Student: The target is a bacterial DUF3102 domain-containing protein.

Target sequence: MTTDEKVELGQKIAGQLEKVNLSEWSRWCSYATKHGLEKAIKFAQVMEGSVSLRKGPKESYKKIFQMLEWSGEELKRLQPDELAEVLGYARQAIVAKEPRGGD

Starting minibinder: SNREIVEAIVSLLEKNPGRKEEVLKTLLERAGATEQQKAEVEILFESSNDDREVAELLQKSASKSPVMLERLKKALKELSQ

The two are predicted to dock like this:
Amino acid sequence: MTTDEKVELGQKIAGQLEKVNLSEWSRWCSYATKHGLEKAIKFAQVMEGSVSLRKGPKESYKKIFQMLEWSGEELKRLQPDELAEVLGYARQAIVAKEPRGGD
Amino acid sequence: SNREIVEAIVSLLEKNPGRKEEVLKTLLERAGATEQQKAEVEILFESSNDDREVAELLQKSASKSPVMLERLKKALKELSQ
């Protein structure tokens, strides 16, 4: 995969994660990089159903799981280093899209 | 107290560093945790390098039910022998 293709995929992923909590995205990405995407998909599914998490974090895992339903097969084709790069580009795109507190 | 329960869980895990996952599974089973609660704790254990974070989730889950909390305390006492 070329760098441009990885950036484009990262931007696609970010577009599927509207208003995701950046802290939960970072935790999920670290887990996926460390334990593999298959386990990370289960992570998102389980945490979406959590009775112990507040609504905010739960909504983030719901959005992550929905993203995985749309793009999971594409992400599964990536090698581990490619996955980490694409997820990093997605994080950058999420940060760039976050509304500032405004005025 | 909630802090005492968290510290007891952390202490038990640190005393069993090669068996932390087994210890957590036993605590969850004896406490009567739901399958959802078991999955949450086990996944957090895999996603965290911090025994305190895992212990806090287990304590929070148990605190939602006086029966589960009492069972957790009993299990902690038994496994600390």

All structures and binding changes discussed here are a computational model's predictions, not experimental observations.

The first trial is N49L. What does the binder's Asn49 touch?

Tutor: It sits in a loop and has no lasting contact with the target. The variant ranks about the same, so the starting design remains the baseline. Leucine finds no steady partner either, which probably explains why it matters so little.

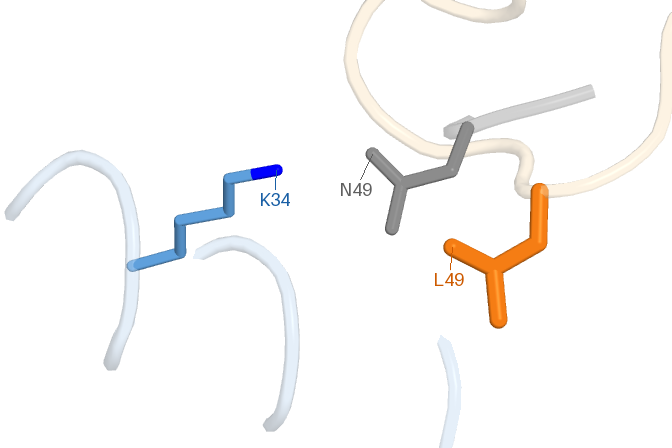
N49L near target Lys34, with the old side chain gray, the new one orange and the target's residues blue. Here and below, any dashes link polar atoms that lie close in one sampled model; the text follows the consensus of the predictions, so the two can differ.

Student: What about K64Q, in the binder's helix 4?

Tutor: Lys64 only grazes the target's Val51 and Ser52. With glutamine the design ranks higher and becomes the baseline. Gln64 hydrogen-bonds to Ser52 and the backbone of Val51, while binder Ile43 gains packing against target Met47. An amide can both donate and accept hydrogen bonds, which may suit this target loop.

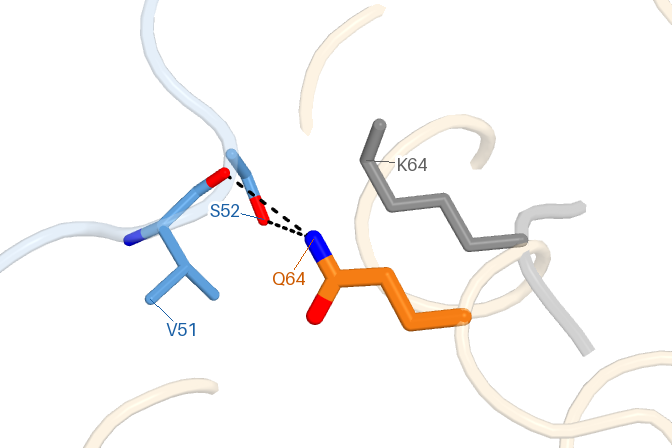
K64Q beside target Val51 and Ser52.

Student: How does S47Q fare in helix 3?

Tutor: Binder Ser47 rests against the target's Arg27 and Phe43. This variant is far less likely to bind, by the model, and is set aside. No reliable bound arrangement emerges, so its contacts are unknown, but the site may have little room for anything larger than serine.

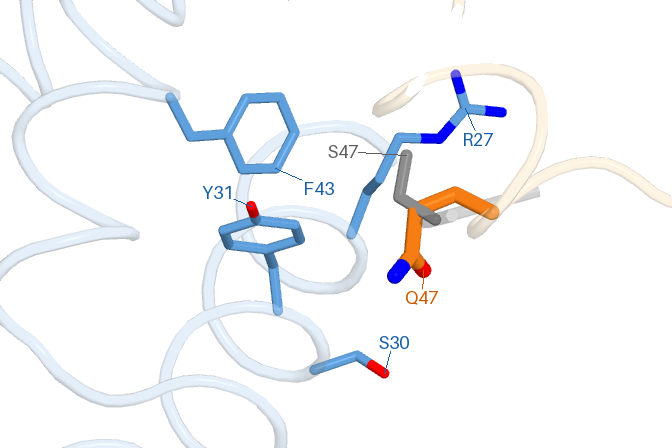
S47Q among target Arg27, Ser30, Tyr31 and Phe43.

Student: E53R reverses a charge in helix 4. What happens?

Tutor: The binder's Glu53 forms a salt bridge with target Arg27. The replacement ranks far lower, and glutamate stays. The model cannot place this binder with confidence; presumably a second arginine turns attraction into repulsion.

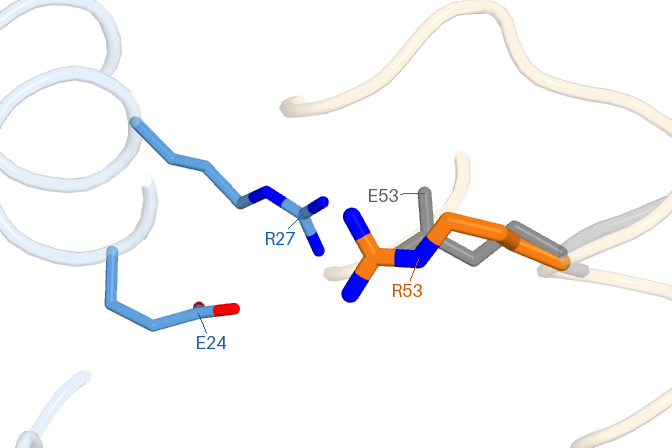
E53R overlaid on the earlier design's pose, with target Glu24 and Arg27.

Student: And Q36S, in helix 3?

Tutor: Binder Gln36 hydrogen-bonds to the backbone of target Val46. Serine leaves the design ranking far below the baseline, with no dependable complex to inspect. Although it is polar, it may be too short to reach that backbone.

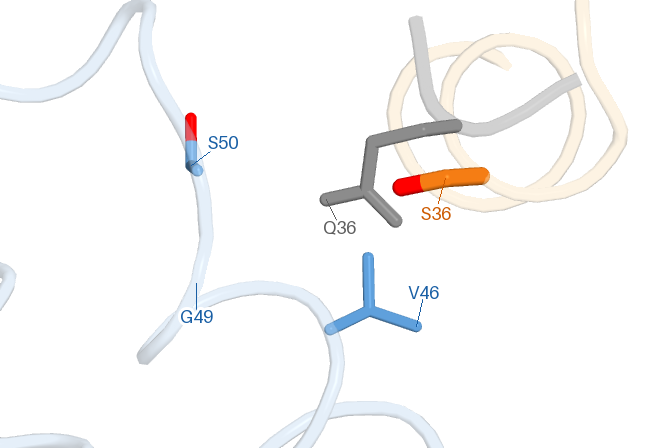
Q36S near target Val46, Gly49 and Ser50.

Student: What does E46I do on the same helix?

Tutor: The binder's Glu46 lies against target Tyr31 and hydrogen-bonds to it. By the model, binding becomes much less likely, so the baseline holds. The variant's placement is uncertain, but isoleucine has no side-chain oxygen to accept a bond from tyrosine, a plausible cause.

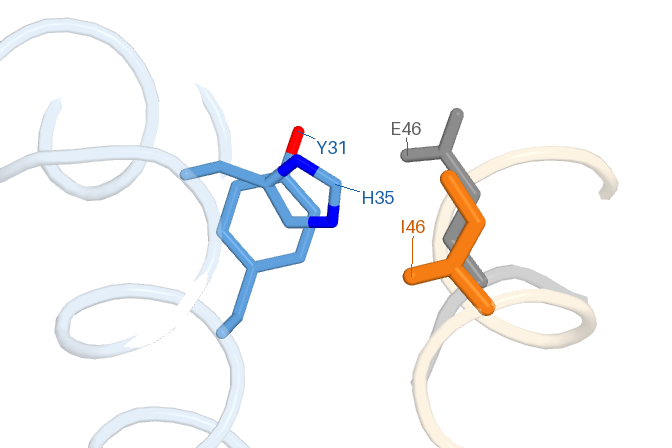
E46I with target Tyr31 and His35.

Student: I43M exchanges one hydrophobic residue for another. Does that matter?

Tutor: Binder Ile43, also in helix 3, nestles against the target's Phe43, Val46 and Met47. The methionine variant ranks far higher and is the new baseline. Met43 contacts target Lys42, Phe43 and Val46, and binder Ser47 gains a hydrogen bond to target Arg27. A flexible, unbranched chain may follow this surface better and let its neighbors settle.

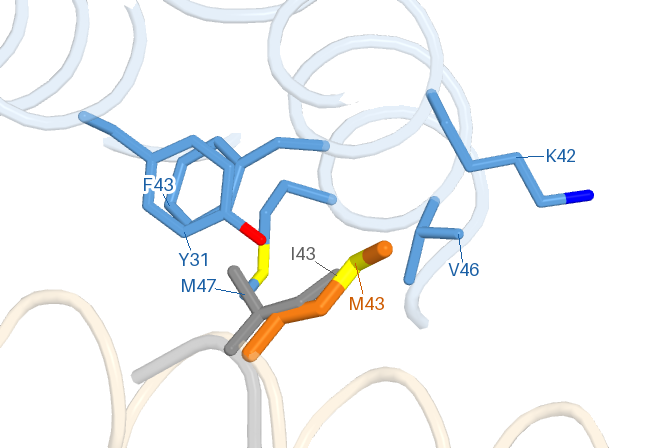
I43M among target Tyr31, Lys42, Phe43, Val46 and Met47.

Student: What comes of Q36M?

Tutor: In this baseline, binder Gln36 still bonds to the backbone of target Val46. The trial ranks far lower and yields no trustworthy pose, so it is dropped. Methionine has roughly glutamine's length but lacks its amide, suggesting that reach without a hydrogen-bond donor is insufficient.

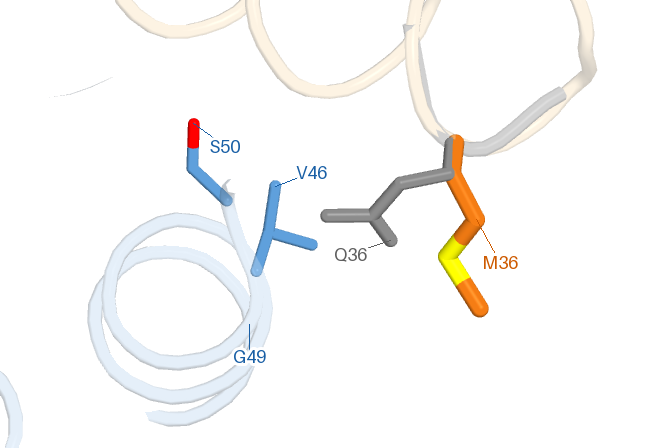
Q36M overlaid on the earlier design's pose, with target Val46, Gly49 and Ser50.

Student: How about S48Q?

Tutor: Ser48, in a binder loop, just brushes target Arg27. The ranking is essentially unchanged, and serine is kept. Gln48 makes similarly faint contact. Elsewhere, binder Leu57 gains packing with target Leu53, while binder Ser47 loses its hydrogen bond to Arg27, shifts that may offset each other.

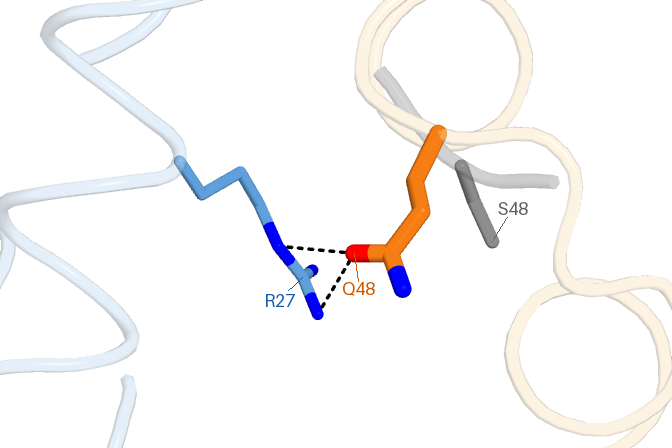
S48Q beside target Arg27.

Student: What does the model make of E46L?

Tutor: Binder Glu46 is hydrogen-bonded to target Tyr31. With leucine the design ranks far lower, and the baseline stands. Leu46 only skims the target's Tyr31 and His35, apparently offering too little packing to make up for the lost polar bond.

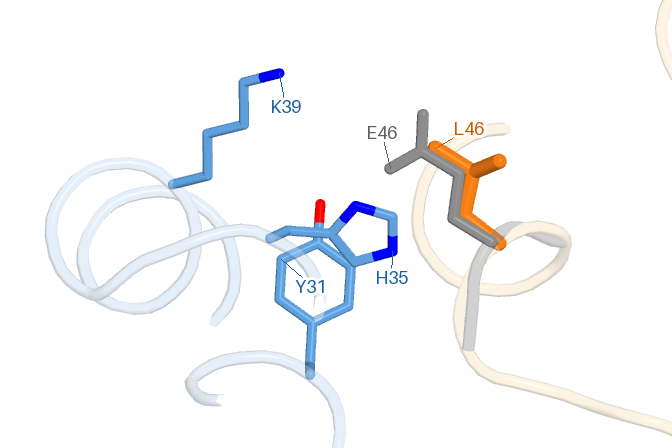
E46L near target Tyr31, His35 and Lys39.

Student: And an aromatic residue there, E46Y?

Tutor: The same bond from glutamate to target Tyr31 is at stake. This variant is much less likely to bind, by the model, and is not kept. No convincing complex is predicted. Tyrosine can hydrogen-bond, but its bulky ring may misplace the hydroxyl, and like isoleucine and leucine it lacks the negative charge.

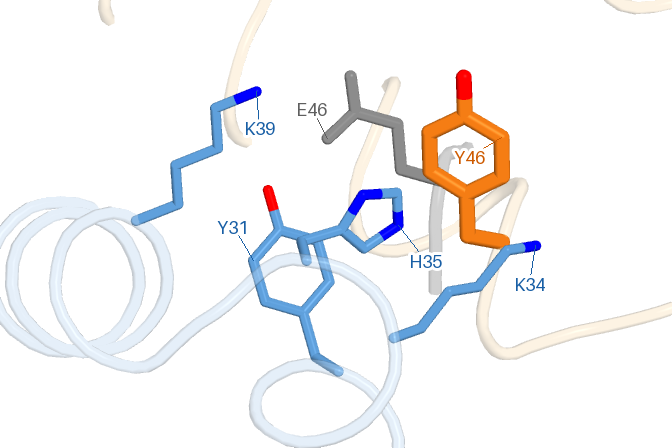
E46Y among target Tyr31, Lys34, His35 and Lys39.

Student: S61A removes a hydroxyl from helix 4. What follows?

Tutor: Binder Ser61 hydrogen-bonds to target Ser52. The variant ranks about level with the baseline, which keeps serine. Ala61 hardly reaches Ser52, so that bond seems to contribute little. A modelled hydrogen bond is not automatically an important one.

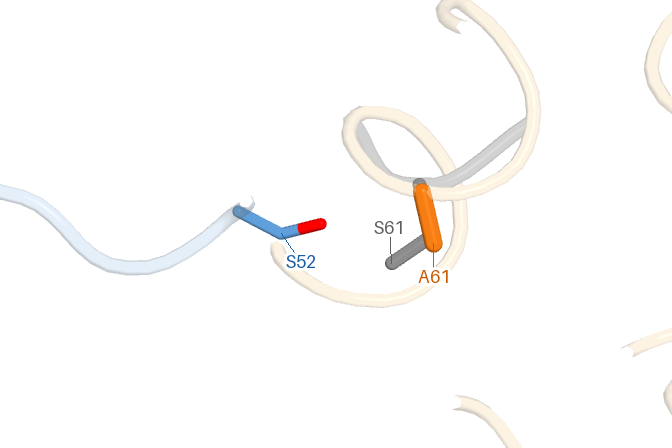
S61A beside target Ser52.

Student: What about E40W, in helix 3?

Tutor: The binder's Glu40 sits against target Val46 and Ser50 and hydrogen-bonds to the latter. Tryptophan ranks far lower and is discarded. The model settles on no clear pose; the large ring may crowd the place where the target's helix gives way to a loop, besides removing glutamate's bond.

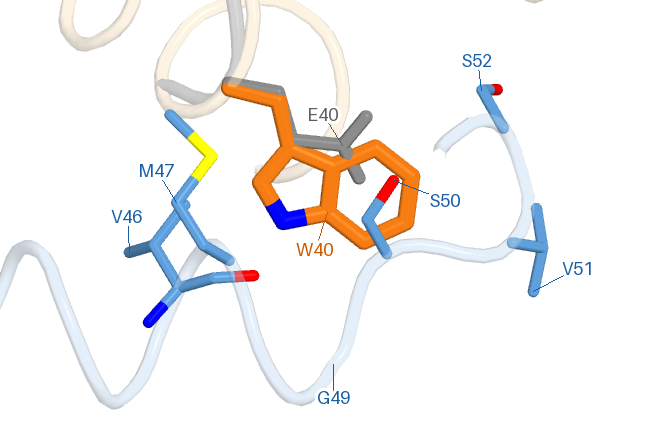
E40W overlaid on the earlier design's pose, with target residues including Val46, Gly49 and Ser50.

Student: How does S47D turn out?

Tutor: Binder Ser47 now hydrogen-bonds to target Arg27 and fits against both it and target Phe43. By the model, aspartate makes binding far less likely, so serine remains. There is no credible pose to examine. An acid near arginine sounds attractive, but together with S47Q this suggests a snug site that favors a small side chain.

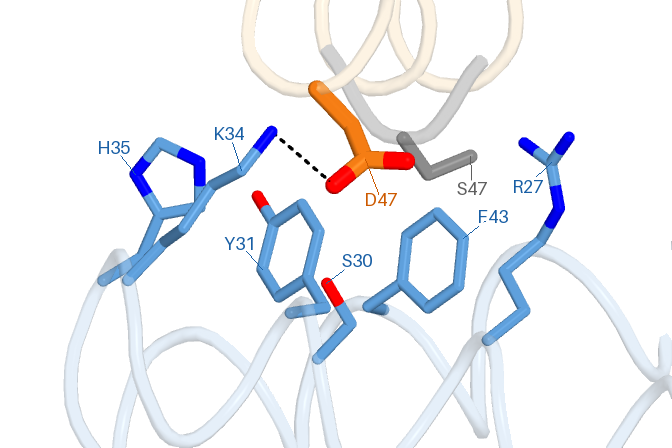
S47D with target residues including Arg27, Tyr31 and Phe43.

Student: And E53G?

Tutor: This removes the binder side chain that pairs with target Arg27. The design ranks far below the baseline and is not carried forward. Gly53 has no persistent target contact. With E53R, that points to the salt bridge itself being important, though glycine may also loosen helix 4.

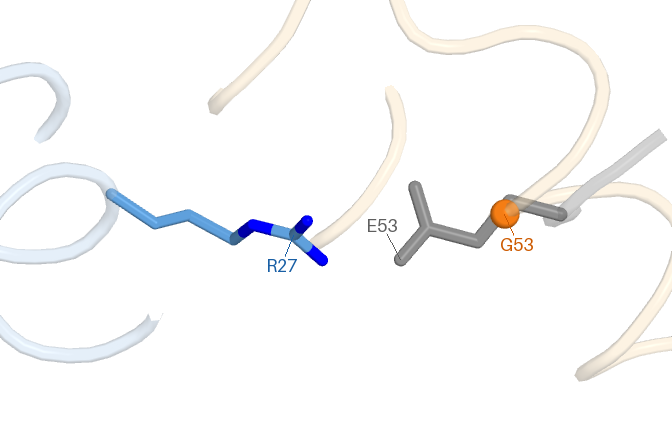
E53G near target Arg27.

Student: K60R keeps a positive charge in helix 4. What is the result?

Tutor: Binder Lys60 lies near target Arg54, which is also positive. The arginine variant is more likely to bind, by the model, and becomes the baseline. Arg60 remains close to Arg54 but adds a hydrogen bond to the backbone of target Ser52. Its longer reach and guanidinium group probably allow that bond despite the repulsion.

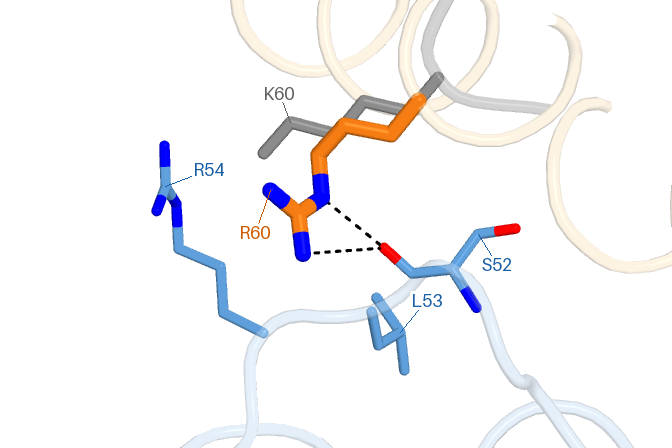
K60R with target Ser52, Leu53 and Arg54.

Student: What happens with Q36Y?

Tutor: Binder Gln36 retains its bond to the backbone of target Val46. Tyrosine ranks lower, so glutamine stays. Tyr36 hydrogen-bonds to the target backbone at Val46, Gly49 and Ser50 and leans on Val46 and Ser50, while binder Arg60 gains packing with target Ser52. However, binder Glu40 loses its packing against Val46 and Ser50, and binder Ser61 its bond to Ser52. Keeping a backbone bond may explain why the drop is smaller than with serine or methionine, while the ring seems to displace neighboring contacts.

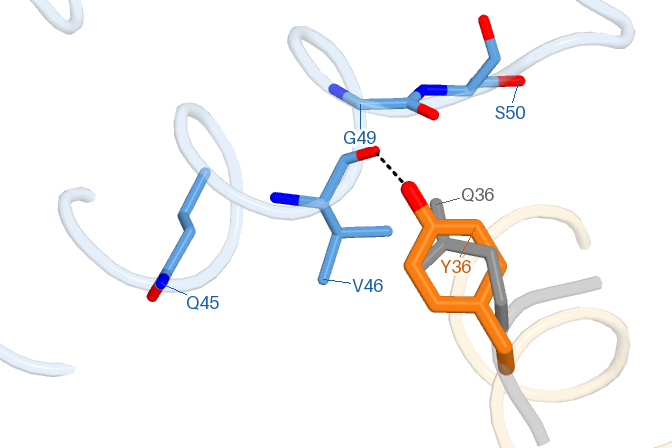
Q36Y among target Gln45, Val46, Gly49 and Ser50.

Student: How does S48Q behave now that the binder carries Arg60?

Tutor: Binder Ser48 still has only glancing contact with target Arg27. The variant is about as likely to bind as the baseline, by the model, and is not adopted. Gln48 stays just as marginal, and new packing between binder Met43 and target Lys39 brings no evident benefit.

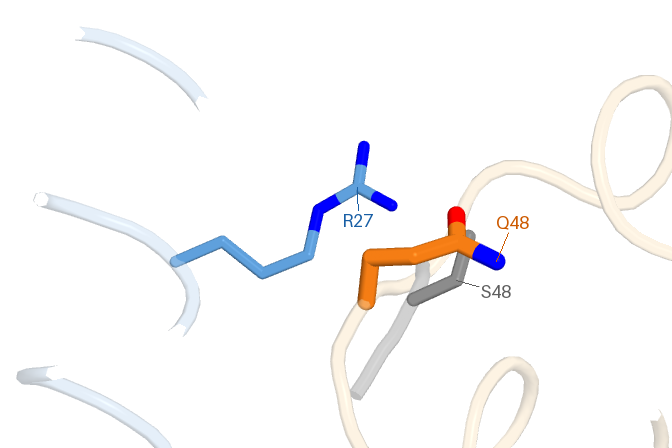
S48Q near target Arg27.

Student: And the charge reversal R60E?

Tutor: Binder Arg60 bonds to the backbone of target Ser52, close to the positive charge of target Arg54. Glutamate ranks lower, leaving the baseline in place. Glu60 rests against Ser52 without the hydrogen bond and forms no salt bridge with Arg54. Donating a bond to the backbone appears to matter more here than relieving repulsion.

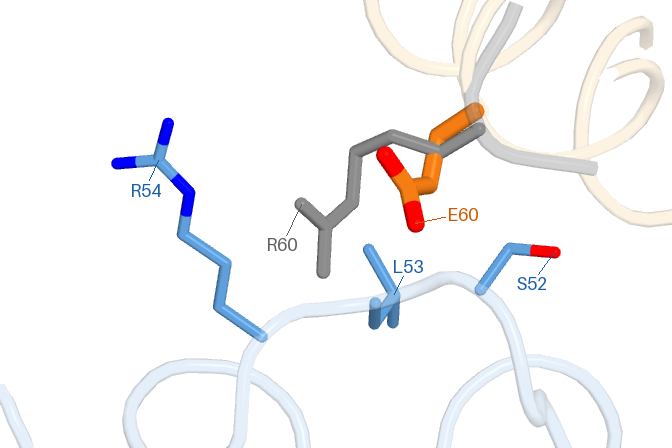
R60E with target Ser52, Leu53 and Arg54.

Student: Which design comes out best overall?

Tutor: The one carrying K64Q, I43M and K60R, which ranks far higher than the start and has a confidently predicted interface.

Its sequence: SNREIVEAIVSLLEKNPGRKEEVLKTLLERAGATEQQKAEVEMLFESSNDDREVAELLQRSASQSPVMLERLKKALKELSQ

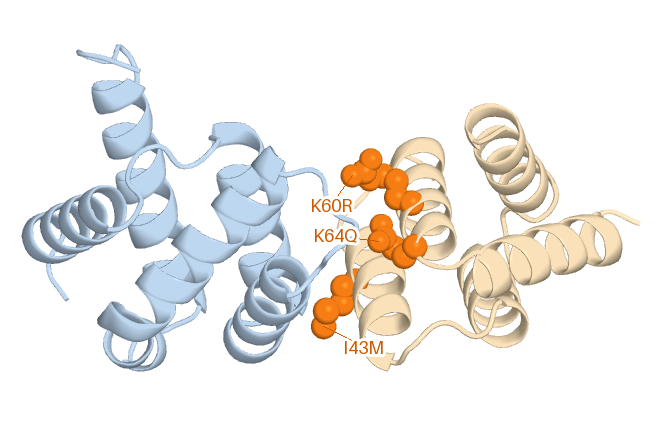
The whole final complex, with the target pale blue, the binder pale orange and the side chains from I43M, K60R and K64Q as orange spheres.

Student: So what does this target want from a binder?

Tutor: Along the binder's helix 3, the predictions favor a hydrophobic center flanked by specific polar groups. Flexible Met43 covers target Lys42, Phe43 and Val46, with binder Ala39 also against Val46. Binder position 36 favors glutamine, a slim donor that reaches the target backbone. Binder Glu40 bonds to target Ser50, and binder Glu46 to target Tyr31, with a salt bridge to target Lys39 in the final complex. At binder position 47, a small serine suits the space by target Arg27, Tyr31 and Phe43.

On helix 4, they favor acidic Glu53 opposite target Arg27, and Arg60 donating to the backbone of target Ser52, while binder Leu57 lies against target Ser52 and Leu53. Glutamine is preferred to lysine at binder position 64, although its hydrogen bonds are not among the final design's contacts. Binder positions 48, 49 and 61 are indifferent to the replacements tried.

The predictions disfavor enlarging the binder's Ser47, putting tryptophan at 40, replacing the acids at 46 and 53, trading away the amide at 36, or making 60 acidic.